Side-chain swaps in a minibinder against an anti-sigma factor antagonist

A lone histidine, set in a loop beside a patch of leucines, marked the site studied on this anti-sigma factor antagonist from Gammaproteobacteria. All structures and binding effects described here were predicted by computation, and none was measured.

Target sequence: MKPMMYTLNNWQVVTLTGELDALFVSEHRDVFETLAVRESSVLADLSEVHFIDSSGIGALVFLYKRLKAKNYDLALICDNGQPRELLKLLHIDNTLHCYSSLKEFIMANNE

Starting binder, 70 residues: MKLSEKEAERQIEIYLKAAEILVKELGYDKTLLFSGEAIKKALRKISGNDELVDKLEEKIDKKIEEFLNN

In silico complex, binder last:
Amino acid sequence: MKPMMYTLNNWQVVTLTGELDALFVSEHRDVFETLAVRESSVLADLSEVHFIDSSGIGALVFLYKRLKAKNYDLALICDNGQPRELLKLLHIDNTLHCYSSLKEFIMANNE
Amino acid sequence: MKLSEKEAERQIEIYLKAAEILVKELGYDKTLLFSGEAIKKALRKISGNDELVDKLEEKIDKKIEEFLNN
């Protein structure tokens, strides 16, 4: 299924589903490029992603670096399962804001 | 049904490769990311199977050592 994109509070939200692996990244390269060049911070919603591998991590890191070069941020929604445990092990929250839900993101960013 | 030994080994490899990306691309400290205890703890949560992780303990420690020595 194609990733869904929408705008919330000047952030571009992208909803990813299934397995965030090399195949997913190659099939949706245009989506990742669109996000990287847009003049906006990005929220990647991983709540329906049940598997992520090193290719998926690489895609997120690449997106993060391109956004930061333009002074925009990348944040994640990820609440449980294999993706949450991998992100915790990697200490990714030292670099990216991680939220457990869209509600948590909204509450933190509506001030 | 249950996480197989092969799938657990796959998860270990995913963790190590992803950490390498963070070290290389974001400058993370290699020695802080590769804790055998942290990796085993994560696998216990994912698998729900402490006996499997105990069985793999030596393999996990060996893979971390090999990765750090590259």
């Amino acid at each position: 299924m194609k990733p869904m994109m929408y705008t919330l509070n000047n952030w571009q939200v992208v909803t990813l589903t299934g397995e965030l692996d090399a195949l997913f990244v190659s099939e949706h390269r245009d989506v990742f490029e669109t996000l990287a060049v847009r003049e906006s911070s990005v929220l990647a919603d991983l709540s329906e992603v049940h598997f992520i591998d090193s290719s998926g991590i690489g895609a997120l890191v690449f997106l993060y670096k391109r956004l930061k070069a333009k002074n925009y941020d990348l944040a994640l929604i990820c609440d449980n399962g294999q993706p949450r445990e991998l992100l915790k092990l990697l200490h990714i929250d030292n670099t990216l804001h991680c939220y457990s839900s869209l509600k948590e993101f909204i509450m933190a960013n509506n001030e | 049904m249950k996480l197989s030994e092969k799938e657990a080994e796959r998860q270990i490899e995913i963790y190590l490769k992803a950490a390498e990306i963070l070290v290389k691309e974001l400058g993370y400290d290699k020695t802080l990311l590769f804790s055998g205890e942290a990796i085993k703890k994560a696998l216990r949560k994912i698998s729900g199977n402490d006996e499997l992780v105990d069985k793999l303990e030596e393999k996990i420690d060996k893979k971390i050592e090999e990765f750090l020595n590259n």

Each round swapped several binder residues at once in the best design so far, so no outcome could be assigned to one swap. Positions always refer to the binder.

Given I to V at position 14, E to L at 25, L to I at 26 and L to S at 33, the round 1 variant was expected to bind less well than the start. In helix 1, V14 no longer reached target F51, I26 lost target T95, and uncharged L25 gave up the salt bridge to target K65. New contacts, including a backbone hydrogen bond from S33 to target H91, apparently did not compensate.

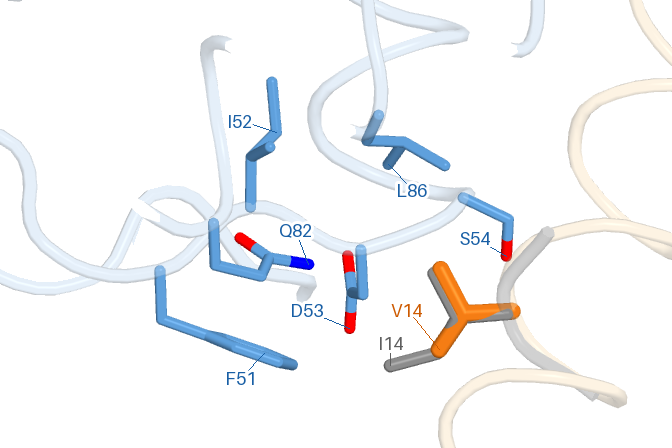
I to V at position 14, with the old side chain gray, the new one orange and target residues, including F51, D53 and L86, blue. Here and below, any dashes link polar atoms that lie close in one sampled model; the text follows the consensus of the predictions, so the two can differ.

Round 2 modified the binder through K to R at position 17 and A to T at 42, and its predicted affinity rose sharply. In helix 2, A42 had only grazed target E85, whereas T42 rested against both E85 and L89, and binder F34 also reached L89. Position 17 still just brushed target S54, so better filling by threonine seemed the likelier cause. Both swaps were kept.

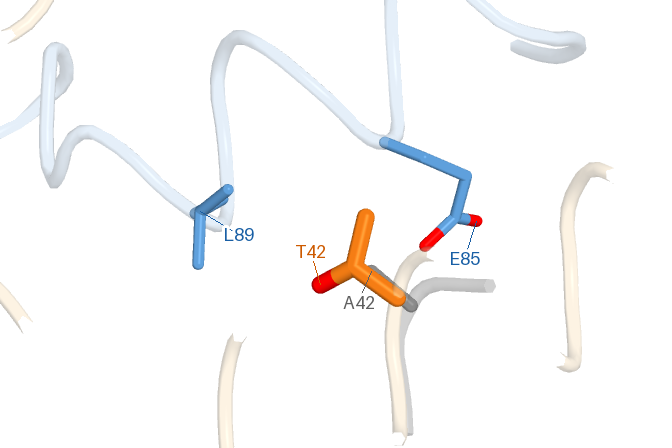
A to T at position 42, with target E85 and L89.

In the round 3 variant, with Q to L at position 11, Y to V at 28, T to I at 42 and K to H at 45, the modelled hold on the target was far weaker. Lacking polar side chains, L11 lost the hydrogen bond to target Q82, and V28, in the loop, lost those to target T95 and the H91 backbone. I42 and H45 largely withdrew from target E85, removing a salt bridge that K45 had made.

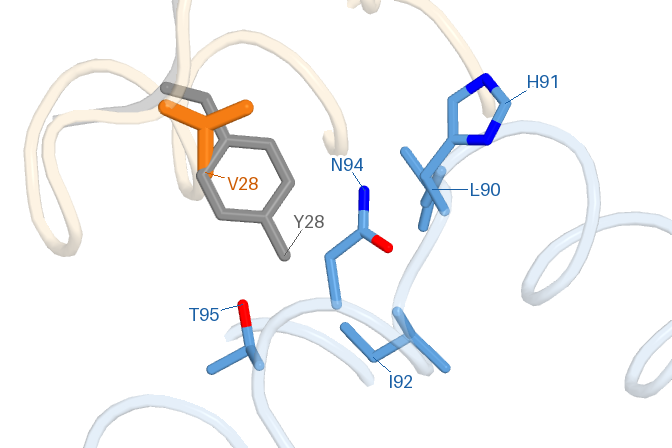
Y to V at position 28, with target H91, N94 and T95.

Round 4, with L to M at position 22, A to S at 38 and E to S at 57, amounted to a predicted upgrade in binding, and all three swaps were carried forward. M22 lay against target L90 and I92 as leucine had, S38 stayed marginal to target L89, and binder S57 in helix 3 made no lasting contact. Binder Y28 gained packing against target H91, but the contacts otherwise explained little.

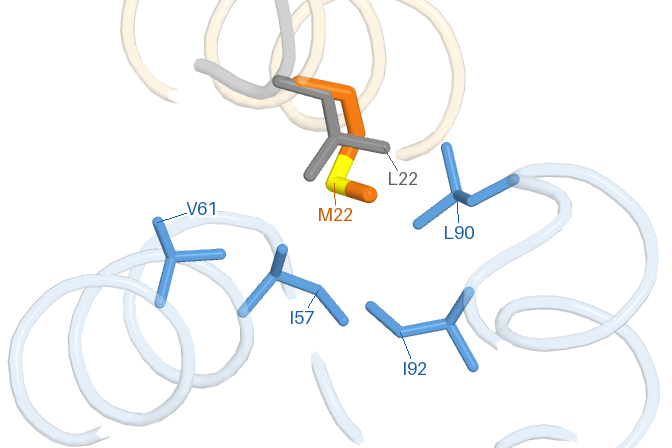
L to M at position 22, with target I57, V61, L90 and I92.

Round 5 examined M to F at position 22, L to M at 26 and T to V at 42, and computed binding was greatly diminished. F22 additionally reached target I57 and V61, and M26 kept leucine's partners, but binder A18 lost target S54 and Y28 no longer packed against target H91. The rigid ring may have displaced its neighbors. V42, shaped like threonine but without the hydroxyl, lost target E85.

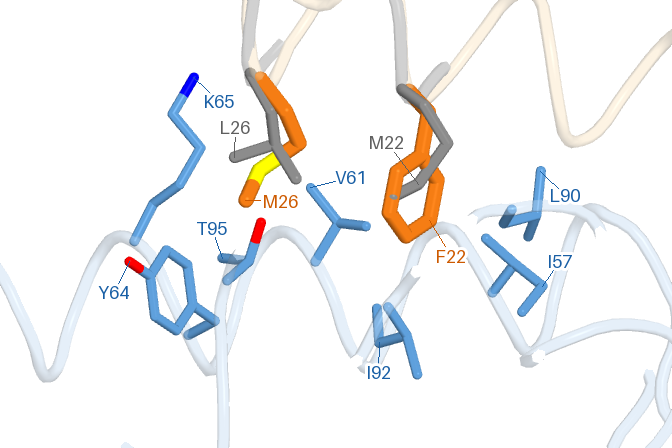
L to M at position 26 and M to F at 22, with target I57, V61, Y64 and L90.

Given Q to E at position 11, K to D at 45 and I to R at 46, the round 6 variant was expected to fall far short of the best design so far. E11 lost the hydrogen bond to target Q82, and R46 kept Q82 but lost target E85. D45 left the interface, plausibly because a short acidic side chain would be repelled by E85, lysine's former salt-bridge partner.

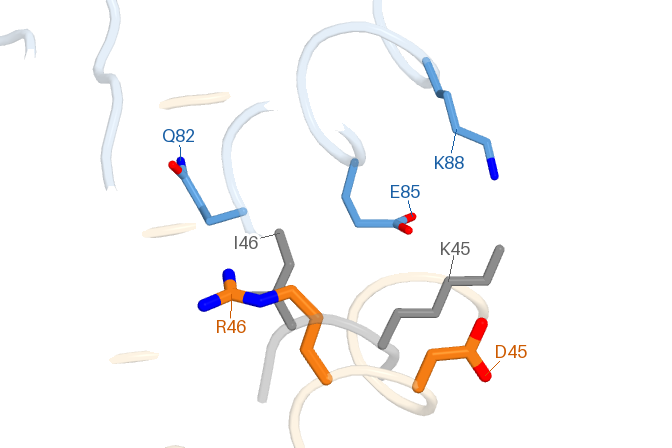
I to R at position 46 and K to D at 45, with target Q82, E85 and K88.

Round 7 altered the binder through R to K at position 17, L to P at 33, F to Y at 34 and I to M at 46, and predicted affinity fell. The loop contacts shifted along the target, position 33 moving from L90 to H91 and position 34 from L89 to L90. K17 and M46 kept their predecessors' partners, but binder T42 lost target E85, suggesting a disturbance that extended into helix 2.

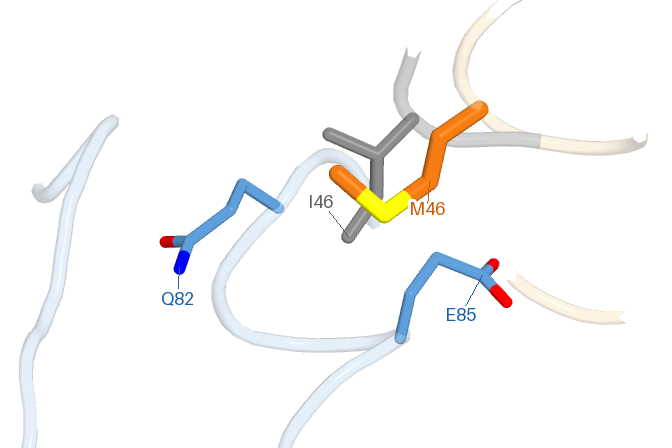
I to M at position 46, with target Q82 and E85.

In the round 8 variant, with I to F at position 14, I to V at 21, L to A at 33 and F to M at 34, the predicted hold was much weaker. V21 traded target S54 and G58 for I57, A33 only skimmed the target leucines, and M34 stayed on target L89. F14 retained target F51 and D53, but nearby binder Q11 lost target Q82, perhaps pushed away by the bulkier ring.

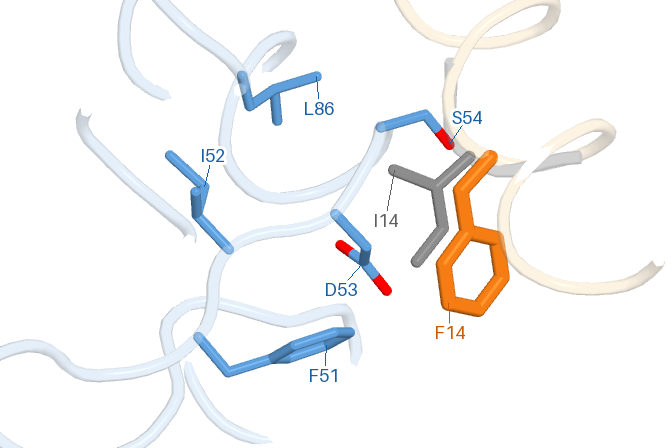
I to F at position 14, with target F51, D53 and L86.

Round 9, with Y to K at position 28 and N to K at 69, was a downgrade in predicted binding. K28 still hydrogen-bonded to target T95 but lost tyrosine's bond and packing with target H91, and binder L26 slipped off T95. Position 69 lay outside the interface, so the result suggested that a flexible hydrogen-bond donor could not replace the aromatic ring and hydroxyl together.

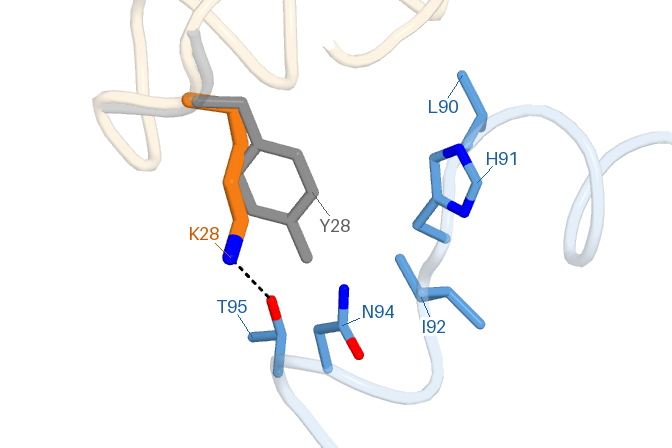
Y to K at position 28, with target H91, N94 and T95.

Round 10 tested R to T at position 17, S to I at 38 and T to M at 42, and modelled binding was sharply reduced. T17 settled against target S54, while I38 remained peripheral. M42 kept target L89 but lost E85, as isoleucine and valine had, hinting that this partly charged spot suited threonine's mixed character. Binder Q11 also lost target Q82, and Y15 exchanged target L86 for L90.

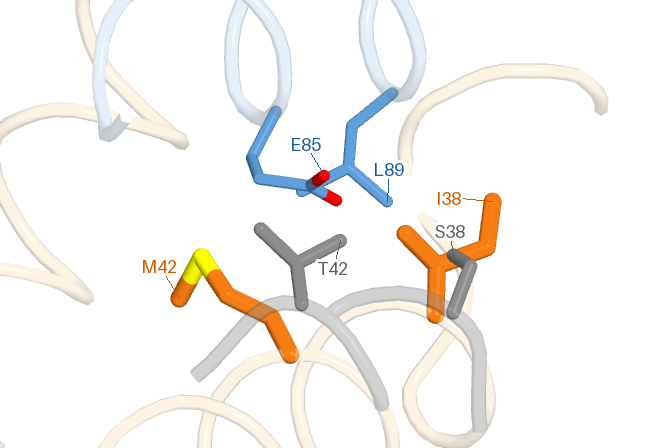
T to M at position 42 and S to I at 38, with target E85 and L89.

Given A to L at position 18, A to T at 19, E to N at 25 and L to E at 33, the round 11 variant was expected to bind far less well than the best design so far. It could not be placed reliably on the target, so its contacts were unknown. A18 had nestled among target S54, I57 and L90, where leucine may not have fitted, and N25 lacked the charge that had paired with target K65.

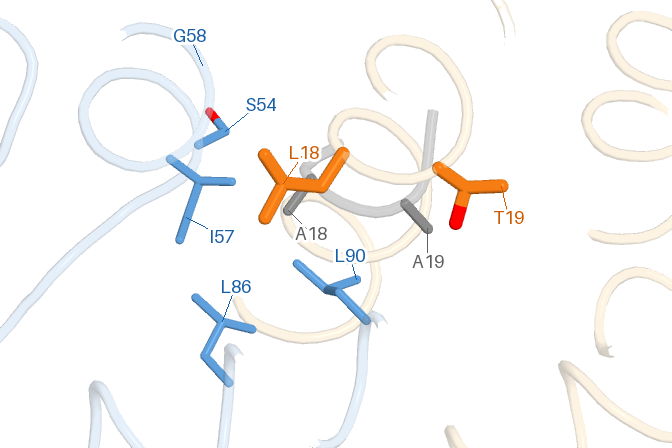
A to L at position 18 and A to T at 19, with target S54, I57 and L90.

Round 12 changed the binder through M to S at position 22, L to F at 33, F to L at 34 and I to N at 46, and computed affinity dropped steeply. The latter three positions kept their partners, with F33 adding target H91. Small, polar S22 scarcely reached target L90 and I92, probably leaving that hydrophobic patch underfilled. Along the same helix, I21 lost target V61, and L26 lost target K65 and T95.

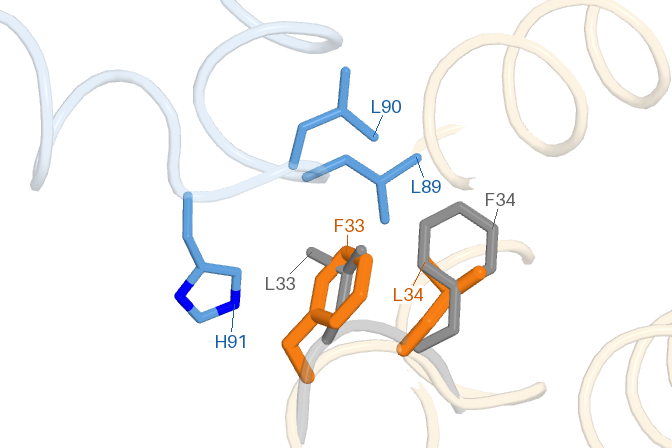
L to F at position 33 and F to L at 34, with target L89, L90 and H91.

In the round 13 variant, with I to S at position 21, M to A at 22 and K to Q at 45, the predicted hold was far weaker. No dependable model of the complex emerged. Judging from the earlier contacts, the swaps removed nonpolar bulk that had covered target G58, V61, L90 and I92, along with the charge facing target E85.

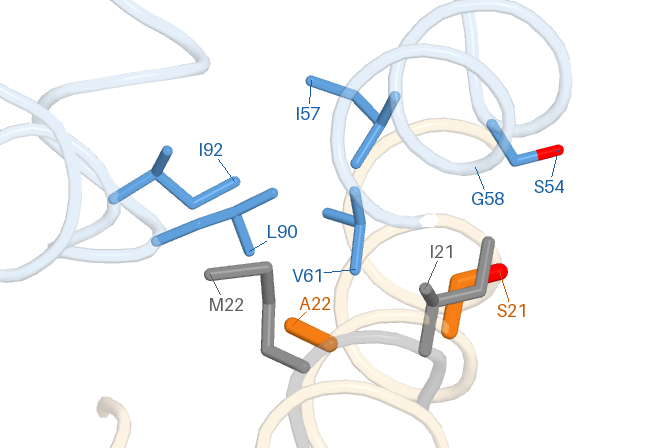
I to S at position 21 and M to A at 22, with target G58, V61, L90 and I92.

Round 14, with L to F at position 26 and G to A at 36, was a step down in predicted binding. F26 met target V61, Y64, K65 and T95 just as leucine had, and A36 stayed clear of the target. Binder I21 lost target G58 and E25 lost its backbone hydrogen bond to K65, so the ring may have nudged helix 1 out of place.

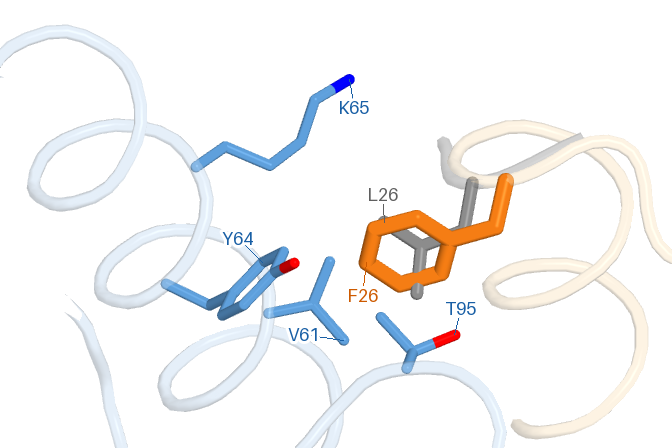
L to F at position 26, with target V61, Y64, K65 and T95.

Round 15 examined Y to M at position 15, L to P at 32, G to A at 36 and K to R at 45. Predicted binding was enhanced, and all four were kept. M15 retained target L89 but not L86, which binder I14 regained. Beside P32, which made no lasting contact, L33 moved from target L90 to H91. R45 still lay against target E85, though without the salt bridge. These contacts did not clearly explain the gain, but proline may have stiffened the loop and alanine may have steadied helix 2.

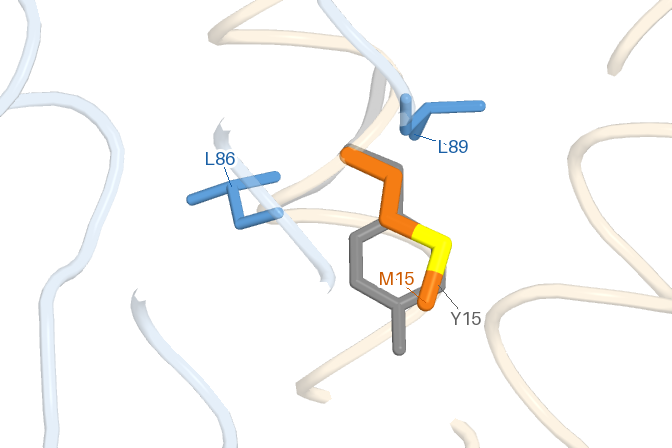
Y to M at position 15, with target L86 and L89.

Given I to T at position 21, Y to D at 28 and L to M at 33, the round 16 variant was expected to fall far below the best design so far in binding. T21 only grazed target S54, I57 and G58. The short D28 lost all of tyrosine's contacts with target H91, N94 and T95, and M33 lost a backbone hydrogen bond to H91, leaving the binder loop with little apparent anchorage.

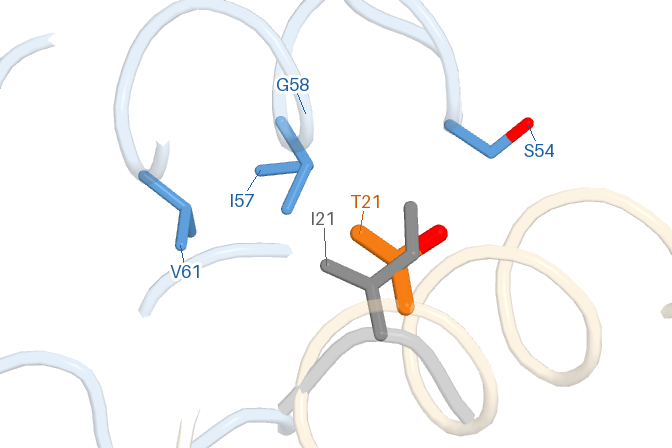
I to T at position 21, with target S54, I57, G58 and V61.

Round 17 modified the binder through L to F at position 33, I to K at 39 and I to A at 46, and predicted affinity fell greatly. F33 gained target L90 but lost the backbone hydrogen bond to H91. K39 still touched target L89, presumably at the cost of placing a charge by a nonpolar surface. The short A46 reached neither target Q82 nor E85.

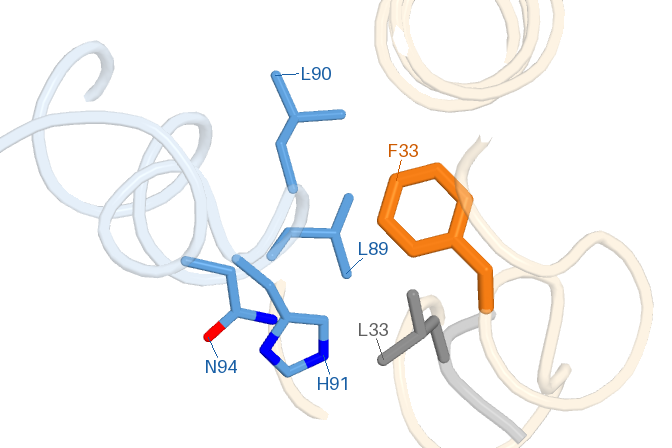
L to F at position 33, with target L89, L90, H91 and N94.

The best design overall came from round 15 and combined the swaps of rounds 2, 4 and 15. It was predicted to bind far better than the start, with a confidently modelled interface.

Final sequence: MKLSEKEAERQIEIMLRAAEIMVKELGYDKTPLFSAESIKKTLRRISGNDELVDKLSEKIDKKIEEFLNN

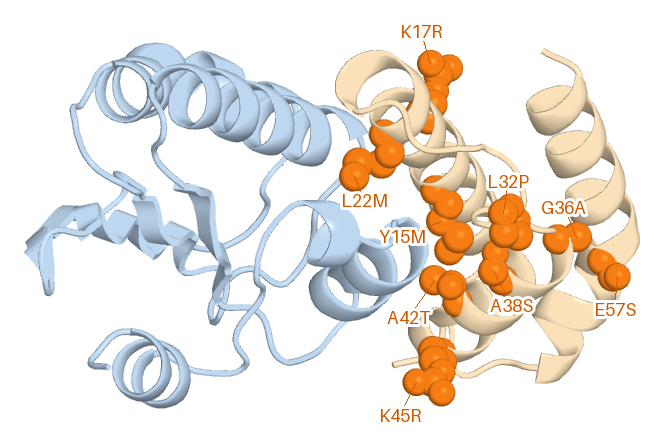
The final complex, with the target pale blue, the binder pale orange and side chains that differ from the start as orange spheres.

The predictions favored a closely fitted nonpolar face on helix 1: I14 against target F51 and L86, a small A18, I21 over target G58 and V61, M22 on target L90 and I92, and L26 beside target Y64. Around it they favored polar anchors, with Q11 bonding to target Q82, E25 pairing with target K65, and Y28 spanning target H91 and T95. L33 and F34 in the loop and I39 and I46 in helix 2 completed the packing, while target E85 was best met by threonine at 42 and lysine or arginine at 45. Although every swap was judged alongside others, the predictions disfavored designs with aromatic rings at 14, 22 or 26, leucine at 18, smaller side chains at 21, 22 or 46, larger nonpolar ones at 42, a charge at 39, an acid at 45, or any tested replacement of Y28.